# Reading a Nanobody Interface, One Replacement at a Time

The target is a DUF4426 domain-containing protein from Gammaproteobacteria; DUF stands for "domain of unknown function". The binder is a nanobody, a single antibody domain that meets its target through three loops, CDR1, CDR2 and CDR3. Residues are numbered sequentially along each chain as shown.

Target sequence: MNPAPVTRKLAGVMLALVLCQFGQAEQSVEVGGYTVHYSVVPSTFLQPSVAARHNIVRANNRAVITIAARHERSMKPPSQISGSFTNLLSQKIALEFKQIVEGDARYFIAAFLYTSEEPLTFRIQLHLADGPKSVTFKQAVYAL

Starting nanobody: EVQLVESGGGLVQAGGSLRLSCVASGIDYSLFNMAWYRQPPGNERDWVATIYLLITRYADSVKGRFTVSRDNAKNTLYLQMNSLEPEDTATYYCWDKSRKIWGQGTLVTVSS

A model of the two together, with the target as the first chain:
């Protein structure tokens, strides 16, 4: 009884489906009536003027996490954000957020050192209008 | 109710420049995830540029010639188009991806 070459065809189809899912997807989570938008990118992806204005070092071994939150019925941003990430070795790294205010928009940005494309687990505390909330998401620096 | 209104299109000679604007109106507006698309005559709508939080991305055909930016205080998205080519002729649309709304478009015609 010979296995049919069906497995090769199925593998090809699965690969194609995975590749089709890598479009520029919005990265967000919902919490407390807010949509929390986030990005985790190499610091070299920041607009040079933004990095310079806020004293963020753009270097190959540095990444930034940027967070902004929008409530569907109001523009009140979180009053405070804190957080950390863990790597695959369960080492916990605290994030030091600073605020960037542009008109009514408020962004929270933290820089951190990274050395690999491993997925990181981010845990973010947001102080929202109805109290503190937490979001958790997994993101590799390189995977946008 | 939220609306996007593009402006700044027109007729320009090849090699010229234009700056498009997209003004967002509505209560409690933010421009966290915005994009420009264009639809050449008789063709499908193509992605041009994206601004998401503090990063920007461009289609290969416009990279180095076009710059997307925003002014959150004015609720305005911009597209600076330099070194225009006849192939850039299209109706340009802004897109708010978070709210899933389109503007009505502004026509750009590049003559040779």
């Amino acid at each position: 009884m010979n296995p049919a070459p069906v497995t090769r065809k199925l593998a090809g189809v699965m690969l194609a489906l995975v590749l089709c899912q890598f479009g520029q997807a919005e990265q967000s989570v919902e919490v407390g009536g807010y949509t929390v938008h986030y990005s985790v990118v190499p610091s070299t992806f920041l607009q040079p003027s933004v990095a310079a204005r806020h004293n963020i070092v753009r270097a190959n071994n540095r990444a930034v996490i940027t967070i902004a939150a929008r409530h569907e019925r109001s523009m009140k941003p979180p009053s405070q954000i804190s957080g950390s990430f863990t790597n695959l070795l369960s080492q916990k790294i605290a994030l030091e957020f600073k605020q960037i205010v542009e008109g009514d928009a408020r962004y929270f940005i933290a820089a951190f050192l990274y050395t690999s494309e491993e997925p990181l687990t981010f845990r973010i505390q947001l102080h929202l209008a109805d109290g503190p909330k937490s979001v958790t998401f997994k993101q590799a620096v390189y995977a946008l | 109710e939220v609306q996007l209104v593009e402006s700044g299109g027109g007729l320009v000679q090849a090699g010229g420049s234009l700056r498009l604007s997209c003004v967002a109106s509505g209560i409690d507006y933010s421009l966290f995830n915005m994009a420009w698309y264009r639809q050449p005559p008789g063709n499908e709508r193509d992605w041009v540029a994206t601004i998401y939080l503090l990063i920007t991305r461009y289609a290969d055909s416009v990279k180095g010639r076009f710059t997307v930016s925003r002014d959150n205080a004015k609720n305005t998205l911009y597209l600076q188009m330099n070194s225009l080519e006849p192939e850039d002729t299209a109706t340009y649309y802004c897109w708010d991806k978070s709210r899933k709304i389109w503007g009505q478009g502004t026509l750009v015609t590049v003559s040779s």

Every structure and every verdict on binding here comes from computation, not from a laboratory measurement.

In the starting model, the nanobody lies across target strands that include His37, Tyr38, Ser39, Thr66, Ala68 and Tyr107. CDR2 covers much of this surface, while CDR1 reaches toward a target loop at Ser74 and Met75. Each mutant below is compared with the template, the best design so far.

## The leucines of CDR2

The first mutant carries Asp28Asn/Leu54Ala/Arg99Trp. In the template, binder Leu54 packs against target Val50, Thr66 and Tyr107, Asp28 touches Ser74 and Met75, and Arg99 only grazes Arg70. Up, down, or flat: how does this mutant affect predicted binding? Down. Ala54 keeps Tyr107 but loses Val50 and Thr66, Asn28 keeps only Met75, and Trp99 gains nothing. A likely factor is that alanine is too small to fill leucine's place, though three replacements share the result. The template stays.

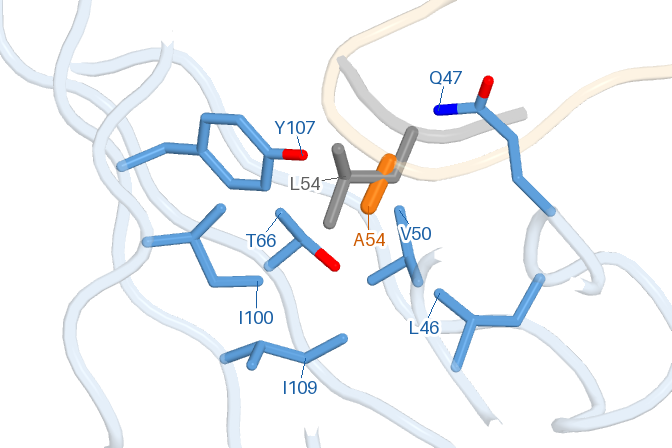
Leu54Ala, with the old side chain in gray, the new one in orange, and target residues including Val50, Thr66 and Tyr107 in blue. In every panel, a dashed line is a polar contact in that particular model; some don't hold up in repeat predictions, and the text doesn't count them.

Next come Leu53Arg/Ile55His. Binder Leu53 sits on target His37, Tyr38, Thr66 and Tyr107, and Ile55 on Val41 and Phe45. Does the pair compromise predicted binding relative to the template? Yes, severely. The model offers no trustworthy pose, so there are no new contacts to read. Placing a charged arginine and a polar histidine where greasy side chains sat is a plausible cause. The template is unchanged.

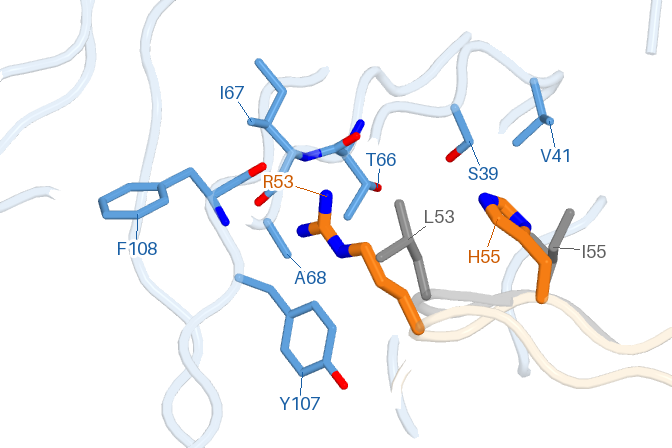
Leu53Arg/Ile55His laid onto the earlier design's pose, near target Val41, Thr66 and Tyr107.

Now imagine a nanobody that differs from the template only by Leu53Asp/Thr56Asn/Arg57Asn. Besides the Leu53 contacts, Thr56 touches target Gln47 and Arg57 touches Gln24. How would its affinity compare? Far lower, by prediction, and again without a reliable pose. Aspartate brings a negative charge to a largely nonpolar spot, which may matter most, but the three replacements are not separated. The template carries on.

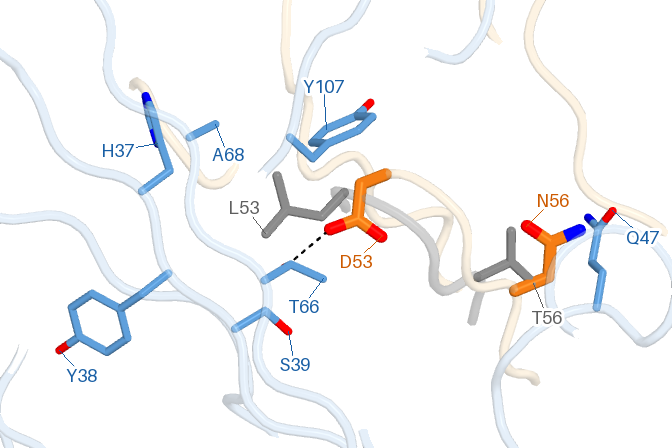
Leu53Asp/Thr56Asn, near target His37, Gln47, Thr66 and Tyr107.

## Where CDR1 meets CDR2

Asp28Gly/Tyr52Phe/Ile55Thr brings in a new position. The template's Tyr52 side chain hydrogen-bonds to the backbone of target Gln27 and Tyr38 and packs on His37, Tyr38 and Ser39. Up, down, or flat? Flat, in the model's estimate. Phe52 loses the hydrogen bonds but keeps the packing and adds Ala25 and Glu26. Thr55 rests on Phe45 and Leu46, while Gly28 only skims Met75. The added packing may offset the lost hydrogen bonds. With no gain, the template stays.

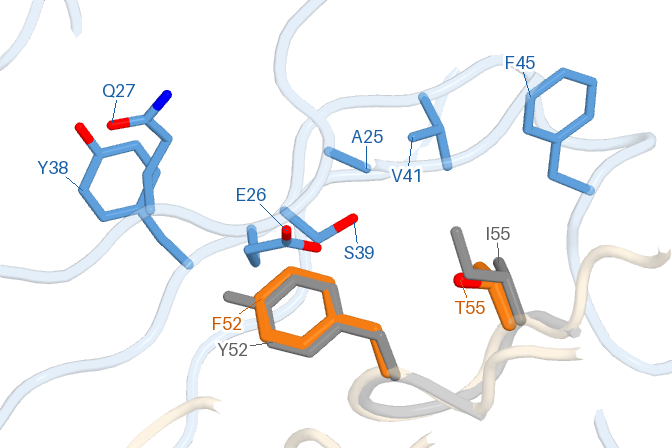
Tyr52Phe/Ile55Thr, near target Glu26, Gln27, Tyr38 and Phe45.

The next mutant combines Tyr29Phe/Ser30Gly/Asn33Asp/Tyr52His. In the template, Tyr29 has no steady contact, Ser30 and Asn33 merely graze target Arg70 and Glu26, and Tyr52 has the contacts just described. Does this compromise binding? No, it is a predicted improvement, and it becomes the new template. The pose shifts: Phe29 now packs along Ser74, Met75, Lys76, Pro77 and Asp104, while its backbone hydrogen-bonds to Asp104. His52 retreats to Gln27 alone. The new aromatic contact at position 29 probably helps, though the four replacements cannot be ranked.

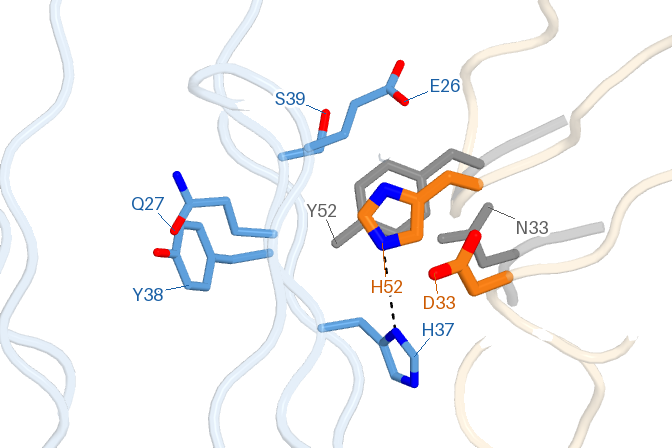
Tyr52His/Asn33Asp, near target Glu26, Gln27, His37 and Tyr38.

Consider Phe32Asn/Leu53Tyr/Ile55Ala/Lys97Ile on this template. Phe32 packs on target His37, Ala68, Arg70, Ala105 and Tyr107; Leu53 and Ile55 hold their strand contacts; Lys97 has no steady partner. How would affinity compare? Much lower, according to the prediction, with no dependable pose. Asparagine is a poor stand-in for a large aromatic ring, which may contribute, but nothing isolates it. The template remains.

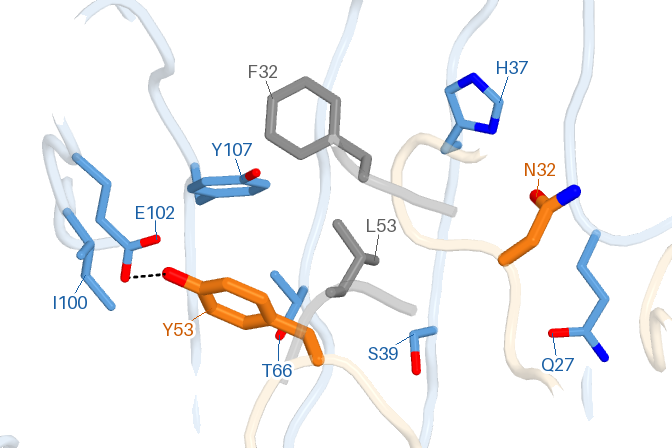
Leu53Tyr/Phe32Asn, near target His37, Thr66, Glu102 and Tyr107.

Asp28Val/Phe29Tyr returns to CDR1. Asp28 hydrogen-bonds to target Ser74 but lies close to Asp104, which has the same charge; Phe29 has its broad loop contact. Up, down, or flat? Up, by prediction, so this pair joins the template. Val28 only brushes Arg70. Tyr29 keeps its packing, adds Arg70, and its side chain hydrogen-bonds to the backbone of Ser74. Relief from the repulsion near Asp104 may help, but the two effects are not separated.

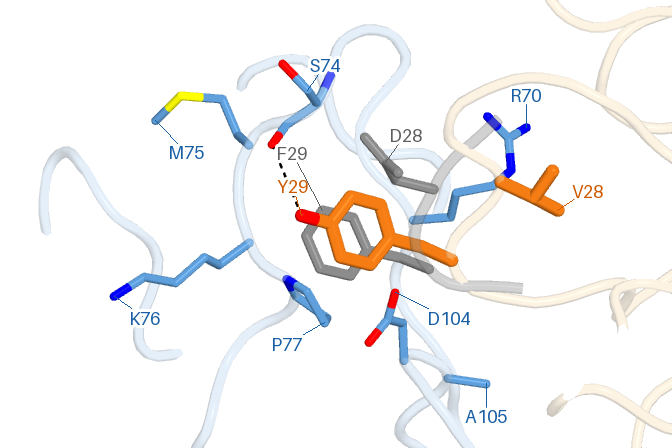
Phe29Tyr/Asp28Val, near target Arg70, Ser74, Pro77 and Asp104.

## The middle of CDR2

Gly30Leu/Leu53Gln/Arg57Lys is next. Gly30 barely meets target Arg70 and Ala105, Leu53 packs on His37, Tyr38, Ser39 and Thr66, and Arg57 touches Leu144. Does the mutant compromise binding? Yes, by a wide predicted margin, and no credible pose emerges. Glutamine's polar side chain is a doubtful match for leucine's surroundings, though the other two replacements could also contribute. The template holds.

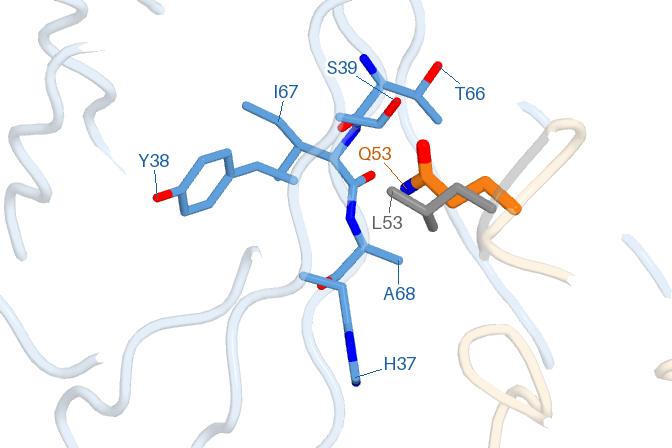
Leu53Gln laid onto the earlier design's pose, near target His37, Tyr38, Ser39 and Thr66.

Picture the template with Leu53Phe/Leu54Arg/Arg57Lys. Here Leu54 packs on target Leu46 and Val50. How would affinity compare? Far lower, the model predicts. The binder settles in a different pose: Phe53 meets His37 and Arg70, Arg54 forms a salt bridge with Glu30 and hydrogen-bonds to Ser28, and Lys57 contacts nothing steadily. Arginine's charge probably suits Glu30 better than leucine's old nonpolar neighbors. The template is kept.

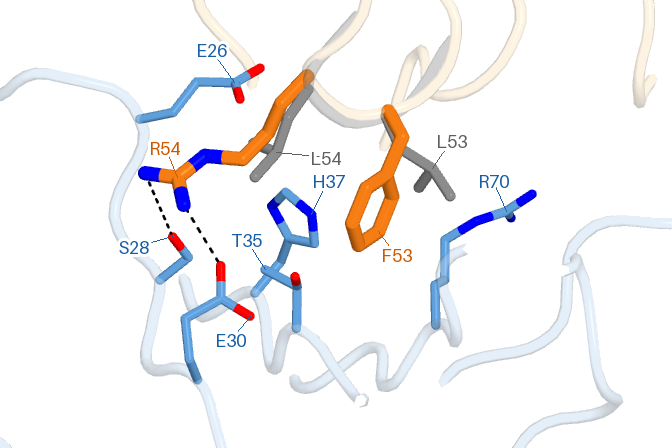
Leu53Phe/Leu54Arg, with the old binder laid onto the new pose, near target Ser28, Glu30, His37 and Arg70.

Tyr29Phe/His52Phe/Ile55Leu follows. Tyr29 has its loop packing and its hydrogen bond to Ser74, His52 touches only Gln27, and Ile55 packs on Val41 and Phe45. Up, down, or flat? Up again, as predicted, and the template now carries all three. Phe29 keeps the packing without the hydrogen bond. Phe52 spreads over Glu26, His37, Tyr38 and Ser39, and Leu55 retains Val41. The wider aromatic contact at position 52 is a reasonable explanation, not an isolated one.

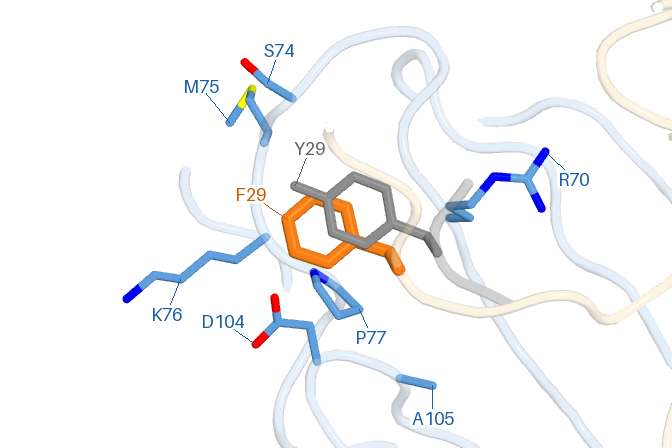
Tyr29Phe, near target Arg70, Met75, Pro77 and Asp104.

Leu53Ile/Ser98Gly tests a close relative of leucine alongside a CDR3 replacement. Ser98 hydrogen-bonds to target Arg70. Does the pair compromise binding? Yes, and the predicted loss is large. Ile53 gives up Tyr38 and Ser39 but gains Ile67, Ala68 and Tyr107; Gly98 merely grazes Arg70. Glycine has no side chain to replace serine's hydrogen bond, yet the contacts do not fully explain so steep a fall. The template stands.

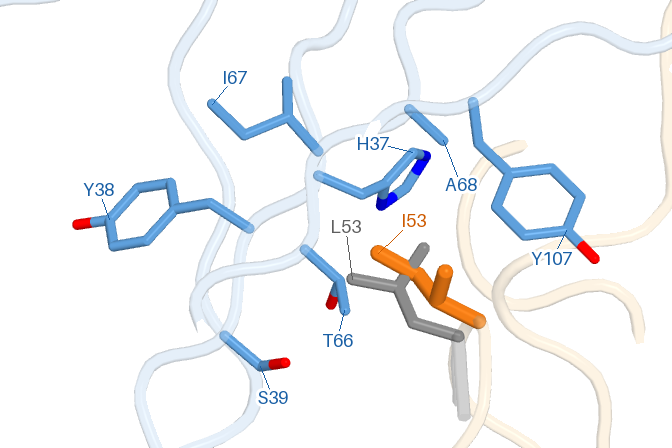
Leu53Ile, near target Tyr38, Ser39, Ala68 and Tyr107.

## The tip of CDR1 and its surroundings

Take the template with Phe29Tyr/Gly30Asp. Phe29 packs on target Arg70, Ser74, Met75, Lys76, Pro77 and Asp104, beside a Gly30 that barely touches anything. How would affinity compare? Far lower, by prediction. Asp30 gains a salt bridge with Arg70, but Tyr29 now only skims Ser74, Asp104 and Ala105. Since tyrosine kept its packing here beside Gly30, the new aspartate may be what disturbs it. The template does not change.

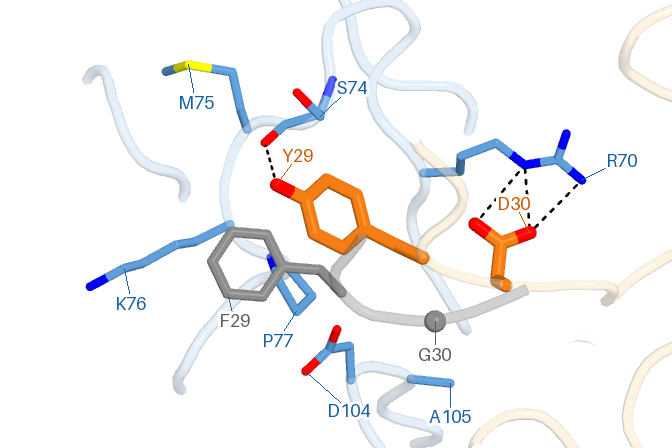
Phe29Tyr/Gly30Asp, near target Arg70, Ser74, Met75 and Asp104.

Phe29Ser/Ser98Glu/Arg99Ser also reaches CDR3, where Arg99 packs on target Arg70 despite their matching charges. Up, down, or flat? Sharply down, in the prediction. The pose is different: Ser29 and Glu98 land on Gln47, Glu98 also hydrogen-bonds to Ser49, and Ser99 has no steady contact. Small, polar serine cannot replace phenylalanine's aromatic packing, a likely part of the loss. The template persists.

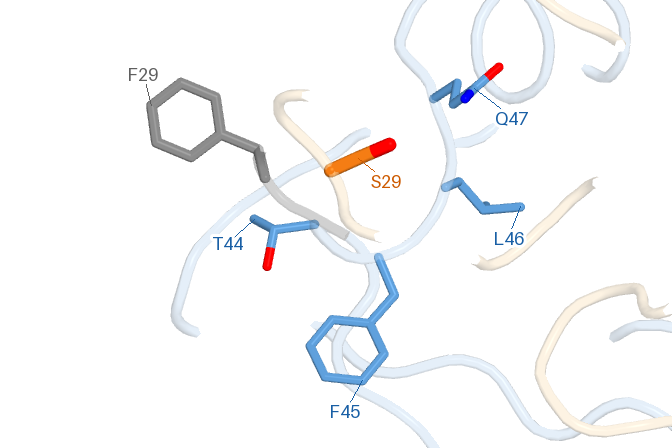
Phe29Ser, with the old binder laid onto the new pose, near target Thr44, Phe45, Leu46 and Gln47.

With Phe32Leu/Arg57Pro, the starting contacts are Phe32 on target His37, Ala68 and Tyr107, and Arg57 on Leu19 with a salt bridge to Glu26. Does this compromise binding? Yes, the predicted binding is plainly weaker. The pose shifts; Leu32 keeps its neighbors and adds Arg70, but Pro57 touches nothing steadily. Proline has no charge with which to keep the salt bridge, a probable cost. The template is retained.

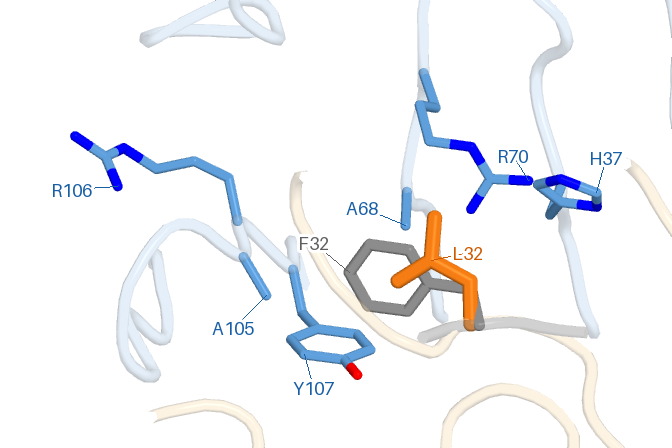
Phe32Leu, near target His37, Ala68, Arg70 and Tyr107.

Finally, imagine the template with Phe29Asp/Leu54Ile. Leu54 packs on target Leu46, Val50, Thr66 and Ile109. How would affinity compare? Lower, the model predicts. Asp29 touches only Arg70, while Ile54 loses just Thr66. Trading a broad aromatic contact for a small charged one probably costs more, though the pair was not split.

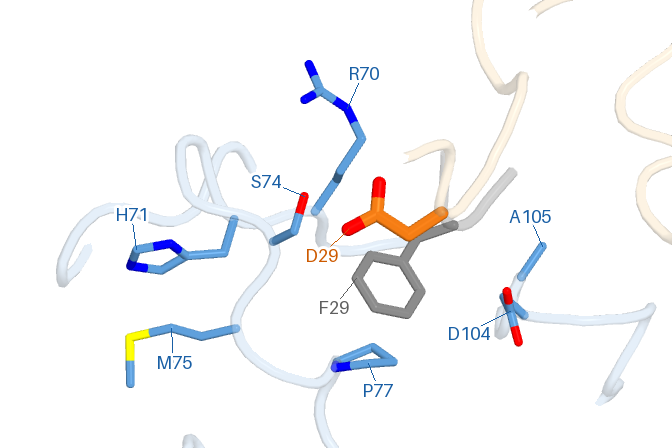
Phe29Asp, near target Arg70, Ser74, Pro77 and Asp104.

The best design overall is therefore the template set by Tyr29Phe/His52Phe/Ile55Leu. It differs from the start by Asp28Val/Tyr29Phe/Ser30Gly/Asn33Asp/Tyr52Phe/Ile55Leu and is predicted to bind far better.

Final nanobody: EVQLVESGGGLVQAGGSLRLSCVASGIVFGLFDMAWYRQPPGNERDWVATIFLLLTRYADSVKGRFTVSRDNAKNTLYLQMNSLEPEDTATYYCWDKSRKIWGQGTLVTVSS

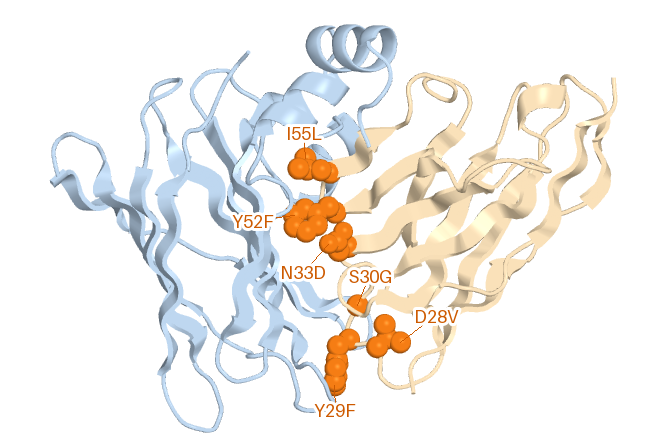
The whole final complex, with the target in pale blue, the binder in pale orange, and the side chains that differ from the start as orange spheres.

## What this target wants from a binder

The predictions favor a nonpolar CDR2 core. Leucine at 53 is the firmest preference: arginine, aspartate, tyrosine, glutamine, phenylalanine and isoleucine all appeared in much weaker mutants, though never alone. Leucine at 54 also looks best, with alanine, arginine and isoleucine all in losing combinations. Position 55 accepts isoleucine or leucine, and threonine appeared in a neutral mutant.

In CDR1, position 29 calls for an aromatic residue against the target's Ser74–Pro77 loop; serine and aspartate lose most of that contact. Phenylalanine at 32 is favored over asparagine or leucine, again on combined evidence. Glycine at 30 is a sensible choice, since leucine and aspartate there came with large losses. At 52, phenylalanine packs broadly, but its tyrosine swap looked neutral in company.

Arginine at 57 can pair with the target's Glu26, and serine at 98 can hydrogen-bond to Arg70; replacements at both appeared only in weaker mutants. The main things to avoid are charge or polarity in the leucine core and the loss of the aromatic ring at 29. Single replacements would be needed to firm up the rest.